# Shaping a nanobody against an acyl-CoA thioesterase

The target is an acyl-CoA thioesterase from Alcaligenaceae.

Target sequence: MPVRWGDLDALNHVNNTLYFRYAEEARVCLFAQAGILLPSTRVGVLAHASLDFVKPLLYPSTAVVRLTLVRIGRSSMELDVSIECEEDPGKIYAKGKNIMVGTDSASGKSSPWTAPELAGFARCFL

Starting nanobody: QVQLQESGGGLVQPGGSLRLSCAASGRTFSTYLMGWFRQAPGKGREFVASIFWSIGSTDYTDSVKGRFTISRDNAKNTMYLQMNNLKPEDTATYYCARRTLYVRAGRVGYDVHWGQGTQVTVSS

Every structure and every verdict on binding here comes from computation, not from experiment.

## The target's C-terminus

The first variant makes the swap R99W in the nanobody's CDR3 (numbering is sequential along each chain). R99 hydrogen-bonds to the target's backbone from R123 to L126 and lies against C124, F125 and L126. The variant ranks lower than the starting design, which remains the incumbent, or best design so far. No reliable binding pose emerges, plausibly because tryptophan cannot reproduce arginine's spread of hydrogen-bond donors.

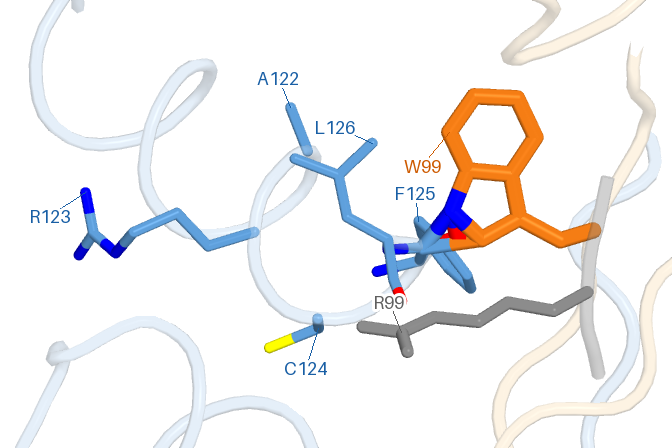
R99W is shown beside target residues A122 to L126, with the old side chain gray, the new one orange and the target's residues blue. Each close-up shows one of several predicted models, with close polar atoms joined by dashes; the description keeps to bonds found in a majority of the models.

Next, R98I replaces an arginine that only grazes target T68 and F125. The swap is predicted to be deleterious. The nanobody can no longer be placed with confidence, which such light contacts do not explain.

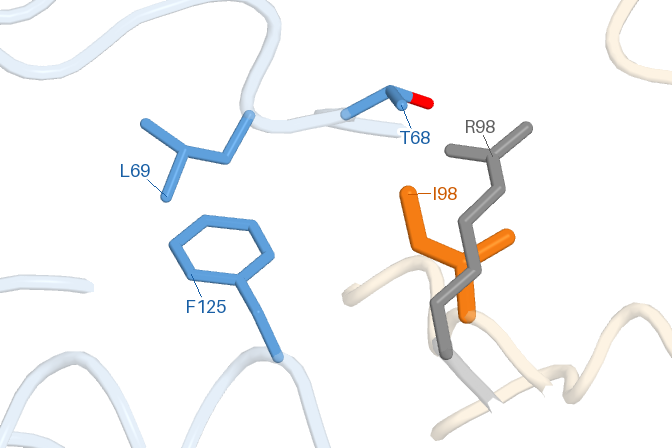
R98I is shown with target T68, L69 and F125.

In CDR1, L33V shortens a leucine that rests on target A122, F125 and L126. This variant also ranks lower. Its pose is uncertain, and valine may be too short to reach this hydrophobic patch.

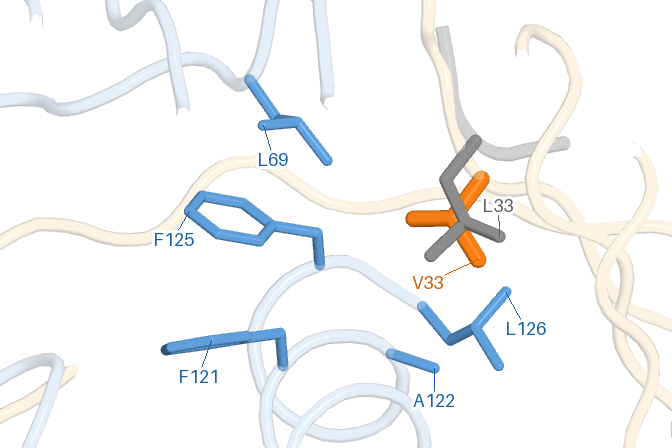
L33V is shown with target L69, A122, F125 and L126.

## Along the target's strand from V64 to R71

Y32H alters a tyrosine that lies against target L69 and V70 and shares a backbone hydrogen bond with V70. The variant ranks higher and becomes the incumbent. H32 only brushes target V70 and R71, while binder I55 gains contact with target I72. A smaller residue at 32 may let the neighbouring loops settle better.

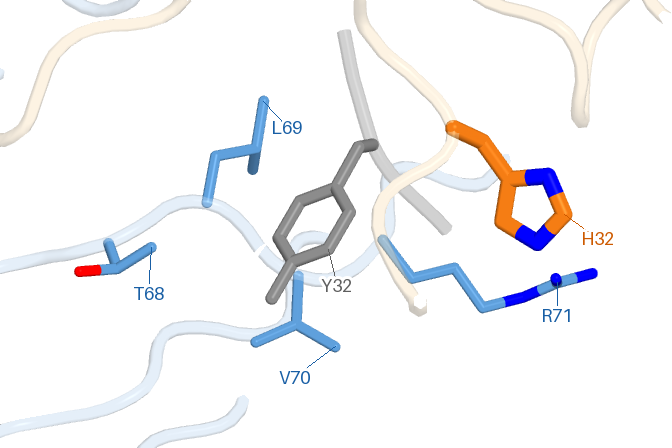
Y32H is shown with target residues T68 to R71.

Y102T removes a CDR3 ring that covers target V64 and R66. Predicted to be beneficial, the swap is carried forward. T102 keeps only the R66 contact, and binder I55 loses its new contact with target I72. The contacts do not account for the gain, though threonine's preference for extended backbone may suit a segment paired with a target strand.

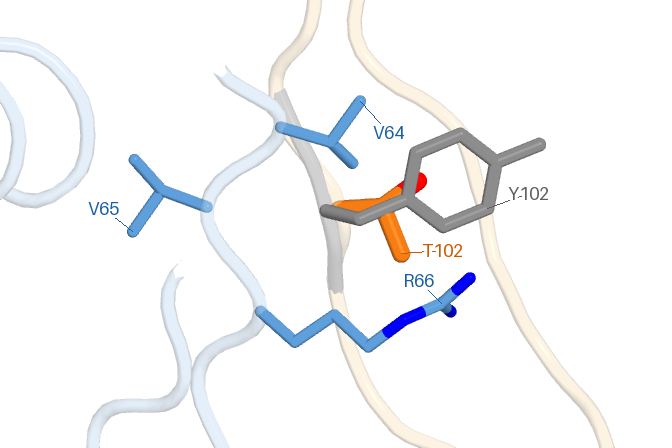
Y102T is shown with target V64, V65 and R66.

## The target's helices and the adjoining strand

M34Y and S57Y arrive together, at positions that lightly touch target L126 and L118, respectively. The pair ranks far lower than the incumbent. No dependable pose is found; either added ring could crowd the interface or disturb the nanobody's fold, and their effects cannot be separated.

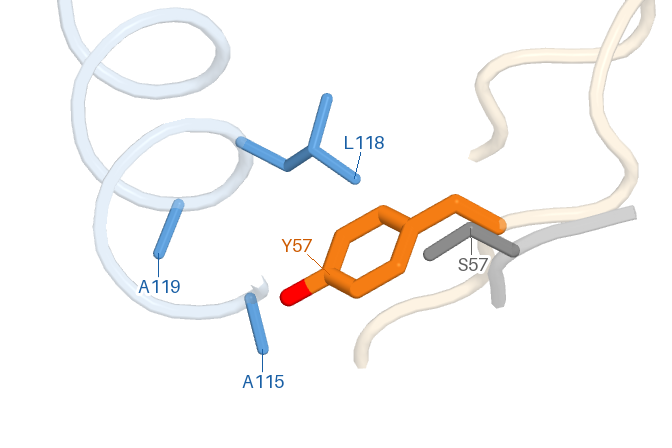
S57Y is shown with target A115, L118 and A119.

The next variant combines T31P, H32G, L101F and A105N. In the incumbent, T31 has no stable target contact, H32 leans on target R71, and A105 skims target M1, P2 and T62. L101 touches target L30 and C124 and pairs with the backbone of L67. The combination ranks higher, and all four swaps are kept.

F101 retains the leucine's contacts and extends its packing to target C29, Q33, L67 and F125, suggesting that the ring fills this largely hydrophobic pocket better. G32 bonds to the backbone of target V70, P31 grazes target L69 and V70, and N105 hydrogen-bonds to target E86. Among other shifts, binder F47 meets target L126, and binder S54 moves its hydrogen bond from target I72 to R71. No single swap can be given the credit.

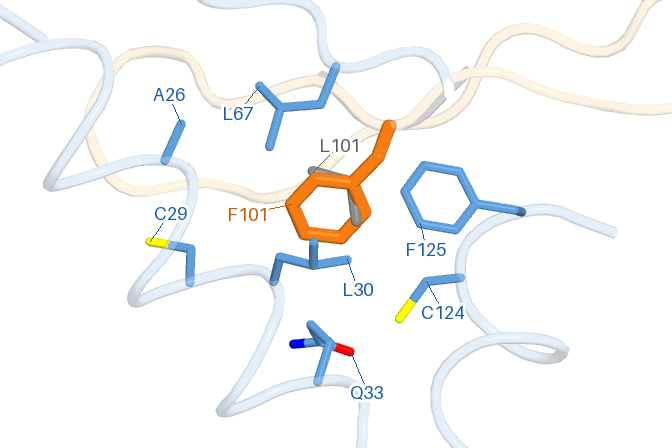
L101F is shown with target C29, L30, Q33, L67, C124 and F125.

## The rim of the interface

S30R is paired with W53F. S30 touches target V70 and hydrogen-bonds to its backbone, whereas W53 makes no lasting contact. The pair is predicted to be beneficial and joins the incumbent. R30 stays against target V70 and forms a salt bridge with E78, although it also approaches the like-charged K97. F53 still lacks a steady partner. Binder F52 gains target L69, and N105 loses its bond to target E86. Either swap could be responsible for the gain.

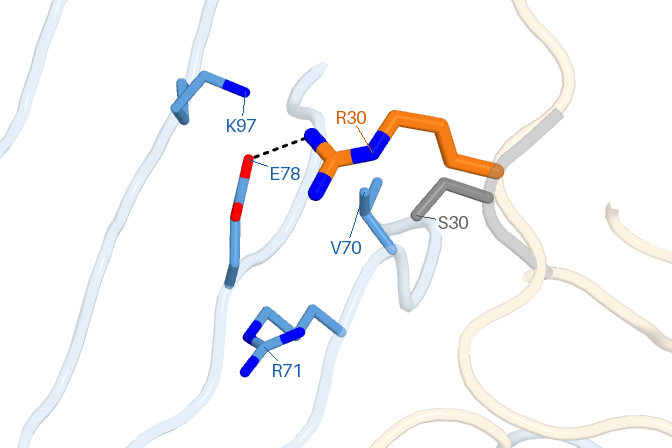
S30R is shown with target V70, R71, E78 and K97.

N105I changes an asparagine that now only skims target M1, P2 and T62. The variant ranks far lower. I105 settles against target T62, which hardly explains so large a drop. One possibility is that a branched, nonpolar side chain suits neither the loop's shape nor the vicinity of target E86.

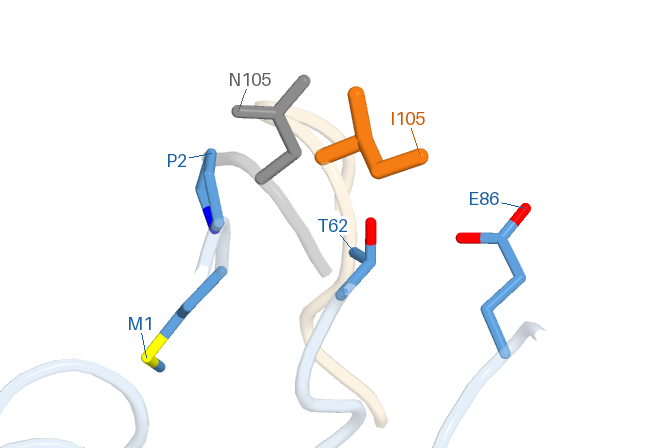
N105I is shown with target M1, P2, T62 and E86.

In CDR2, I55A trims a side chain lying on target I72, G73 and L118. The prediction is deleterious, so isoleucine stays. A55 scarcely reaches target I72, and binder S54 loses its bond to target R71, although N105 regains its bond to target E86. Lost hydrophobic packing is the likely cost.

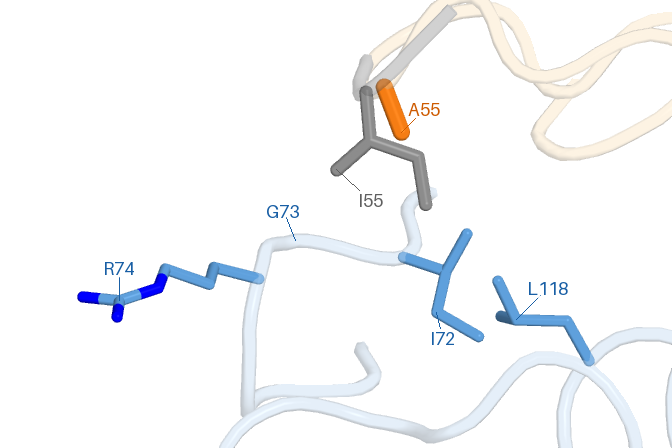
I55A is shown with target I72, G73, R74 and L118.

R30K exchanges the arginine that contacts target V70 and E78 for another positive residue. The swap is predicted to be neutral, and R30 is retained. K30 keeps the V70 contact but neither bridges to target E78 nor approaches K97. The salt bridge may therefore be worth little, or be offset by the nearby repulsion.

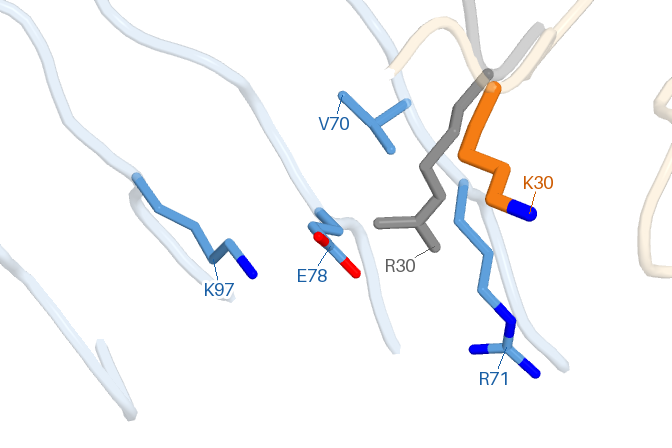
R30K is shown with target V70, E78 and K97.

V112P alters a residue late in CDR3 that has no consistent contact with the target. The variant ranks higher and takes over as the incumbent. P112 makes no steady contact either, so the interface offers no direct explanation. Proline may stiffen the loop in a useful conformation.

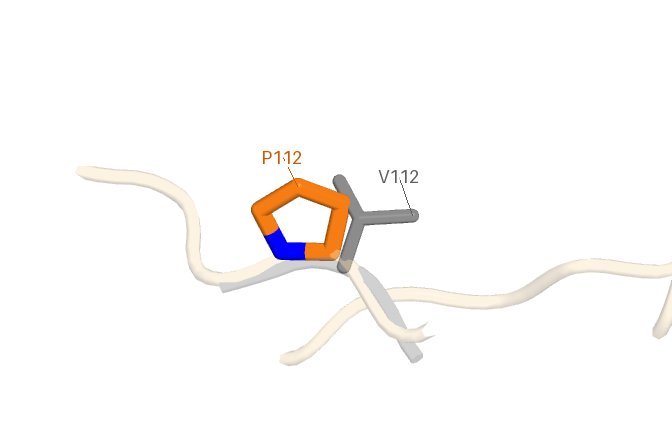
V112P is shown with no target residue close enough to be drawn.

R104I replaces an arginine resting on target V64. It ranks about level with the incumbent and is not adopted. I104 covers the same valine, while hydrogen bonds from binder T100 and T102 rearrange around target R66 and T68. Nonpolar contact seems sufficient here, with or without a charge.

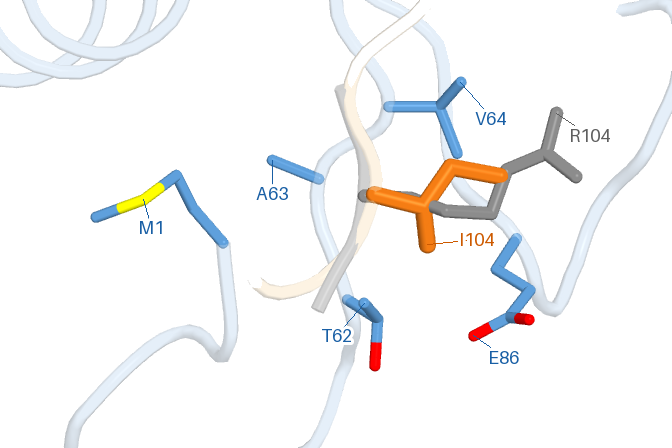
R104I is shown with target T62, A63, V64 and E86.

P31V changes a proline in glancing contact with target L69 and V70. The predicted effect is neutral, leaving P31 in place. Valine touches the same residues just as lightly, which suggests that this side chain contributes little. Elsewhere, binder F52 gains target A122 and binder F47 loses target L126.

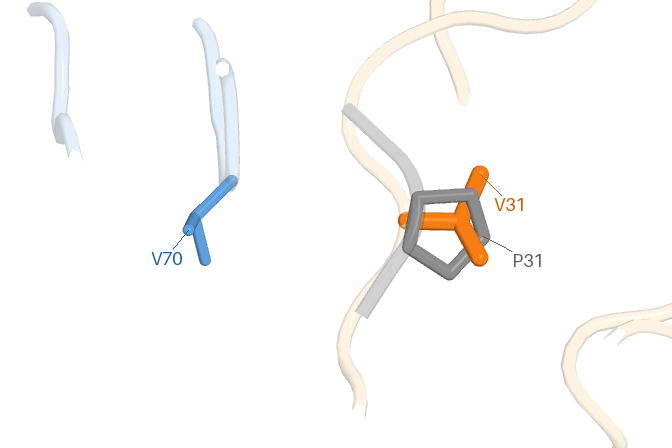
P31V is shown with target V70.

I55L revisits the isoleucine that covers target I72, G73 and L118. The ranking is essentially unchanged, and the incumbent stands. Leucine preserves all these contacts. Taken with the alanine variant, this implies that hydrophobic bulk matters more at 55 than the position of the branch.

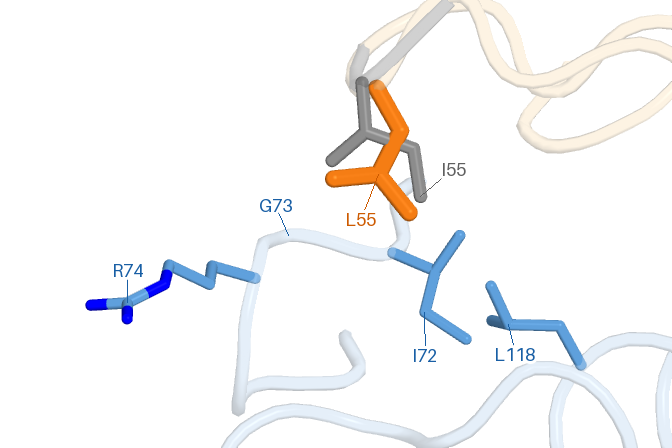
I55L is shown with target I72, G73, R74 and L118.

## Across the CDR1 and CDR3 contacts

One variant joins R30S, V103I, N105I and Y110A. R30 contacts target V70 and E78, and V103 sits among target M1, A26 and C29 while pairing with the backbone of V65. N105 brushes target M1, P2, T62 and E86, and Y110 rests on target C124. Together the swaps rank far lower and are discarded.

I103 keeps the valine's contacts, S30 trades the salt bridge for a bond to the backbone of target V70, I105 meets target T62, and A110 nearly loses target C124. Binder G32 and R99 also lose bonds to target L69 and R123, respectively. N105I is a likely contributor, given its large effect alone, but the other swaps may add to the loss.

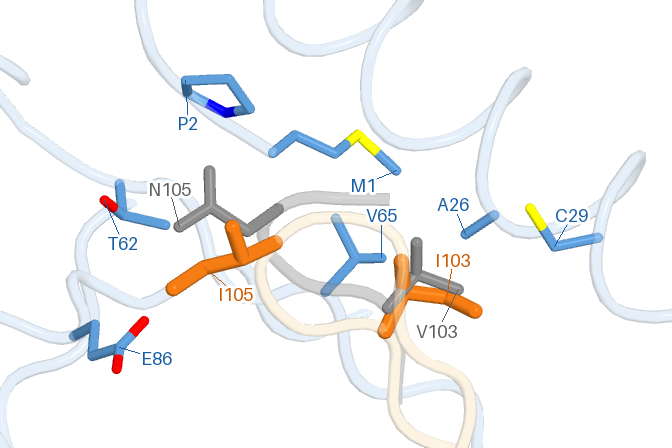
V103I and N105I are shown with target M1, A26, C29, T62, V65 and E86.

Another variant combines G32W, R99I, F101I and D111E. G32 pairs with the backbone of target L69 and V70, R99 holds the target's C-terminus, F101 fills the pocket around target L30 and C124, and D111 forms a salt bridge with target R66. The set is predicted to be strongly deleterious. It yields no trustworthy pose. Losing R99 and adding bulk at 32 are plausible causes in light of earlier variants, but neither is isolated here.

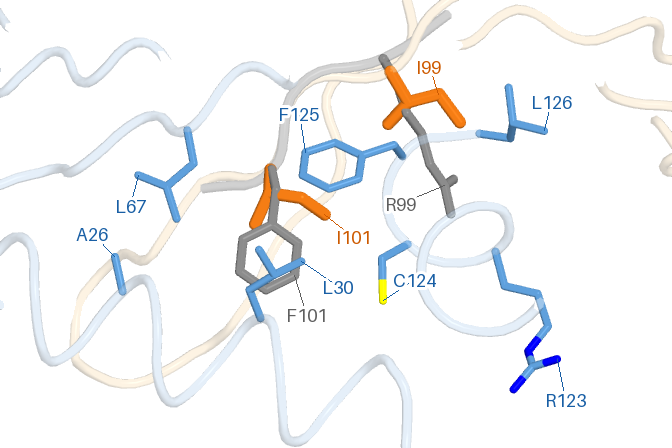
F101I and R99I are shown with target A26, L30, L67 and R123 to L126.

## The whole interface

The best design overall is the incumbent established by V112P. It carries S30R, T31P, Y32G, W53F, L101F, Y102T, A105N and V112P, ranks far higher than the start, and has a confidently predicted interface.

Final nanobody: QVQLQESGGGLVQPGGSLRLSCAASGRTFRPGLMGWFRQAPGKGREFVASIFFSIGSTDYTDSVKGRFTISRDNAKNTMYLQMNNLKPEDTATYYCARRTFTVRNGRVGYDPHWGQGTQVTVSS

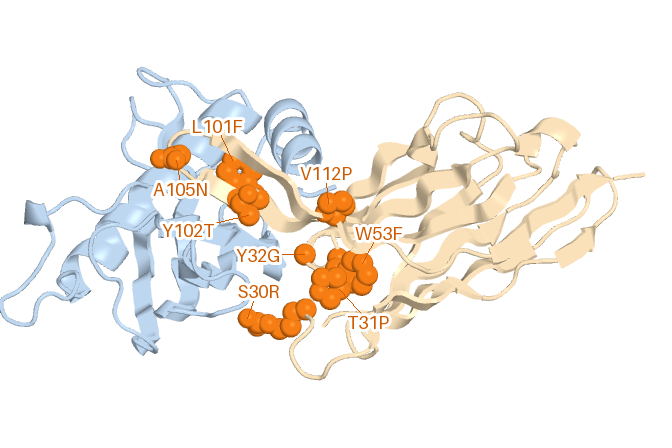
The final complex is shown with the target pale blue, the binder pale orange and the side chains that differ from the start as orange spheres.

The predictions favor a binder that pairs its backbone with the target's strand: G32 with target L69 and V70, F101 with target L67, and V103 with target V65. Beside this strand, they favor arginine at binder position 99 to hydrogen-bond with the target's C-terminal backbone, leucine at 33 against target F125 and L126, and isoleucine or leucine at 55 over target I72 and L118. Phenylalanine at 101 and glycine at 32 fit well, although their support comes from a combined variant.

Elsewhere on the binder, the predictions prefer threonine to tyrosine at 102 and proline to valine at 112, while tolerating lysine at 30, valine at 31 and isoleucine at 104. They argue against shortening 33 or 55, keeping tyrosine at 32, replacing R98 or R99 with hydrophobic residues, adding tyrosines at 34 and 57 together, and placing isoleucine at 105.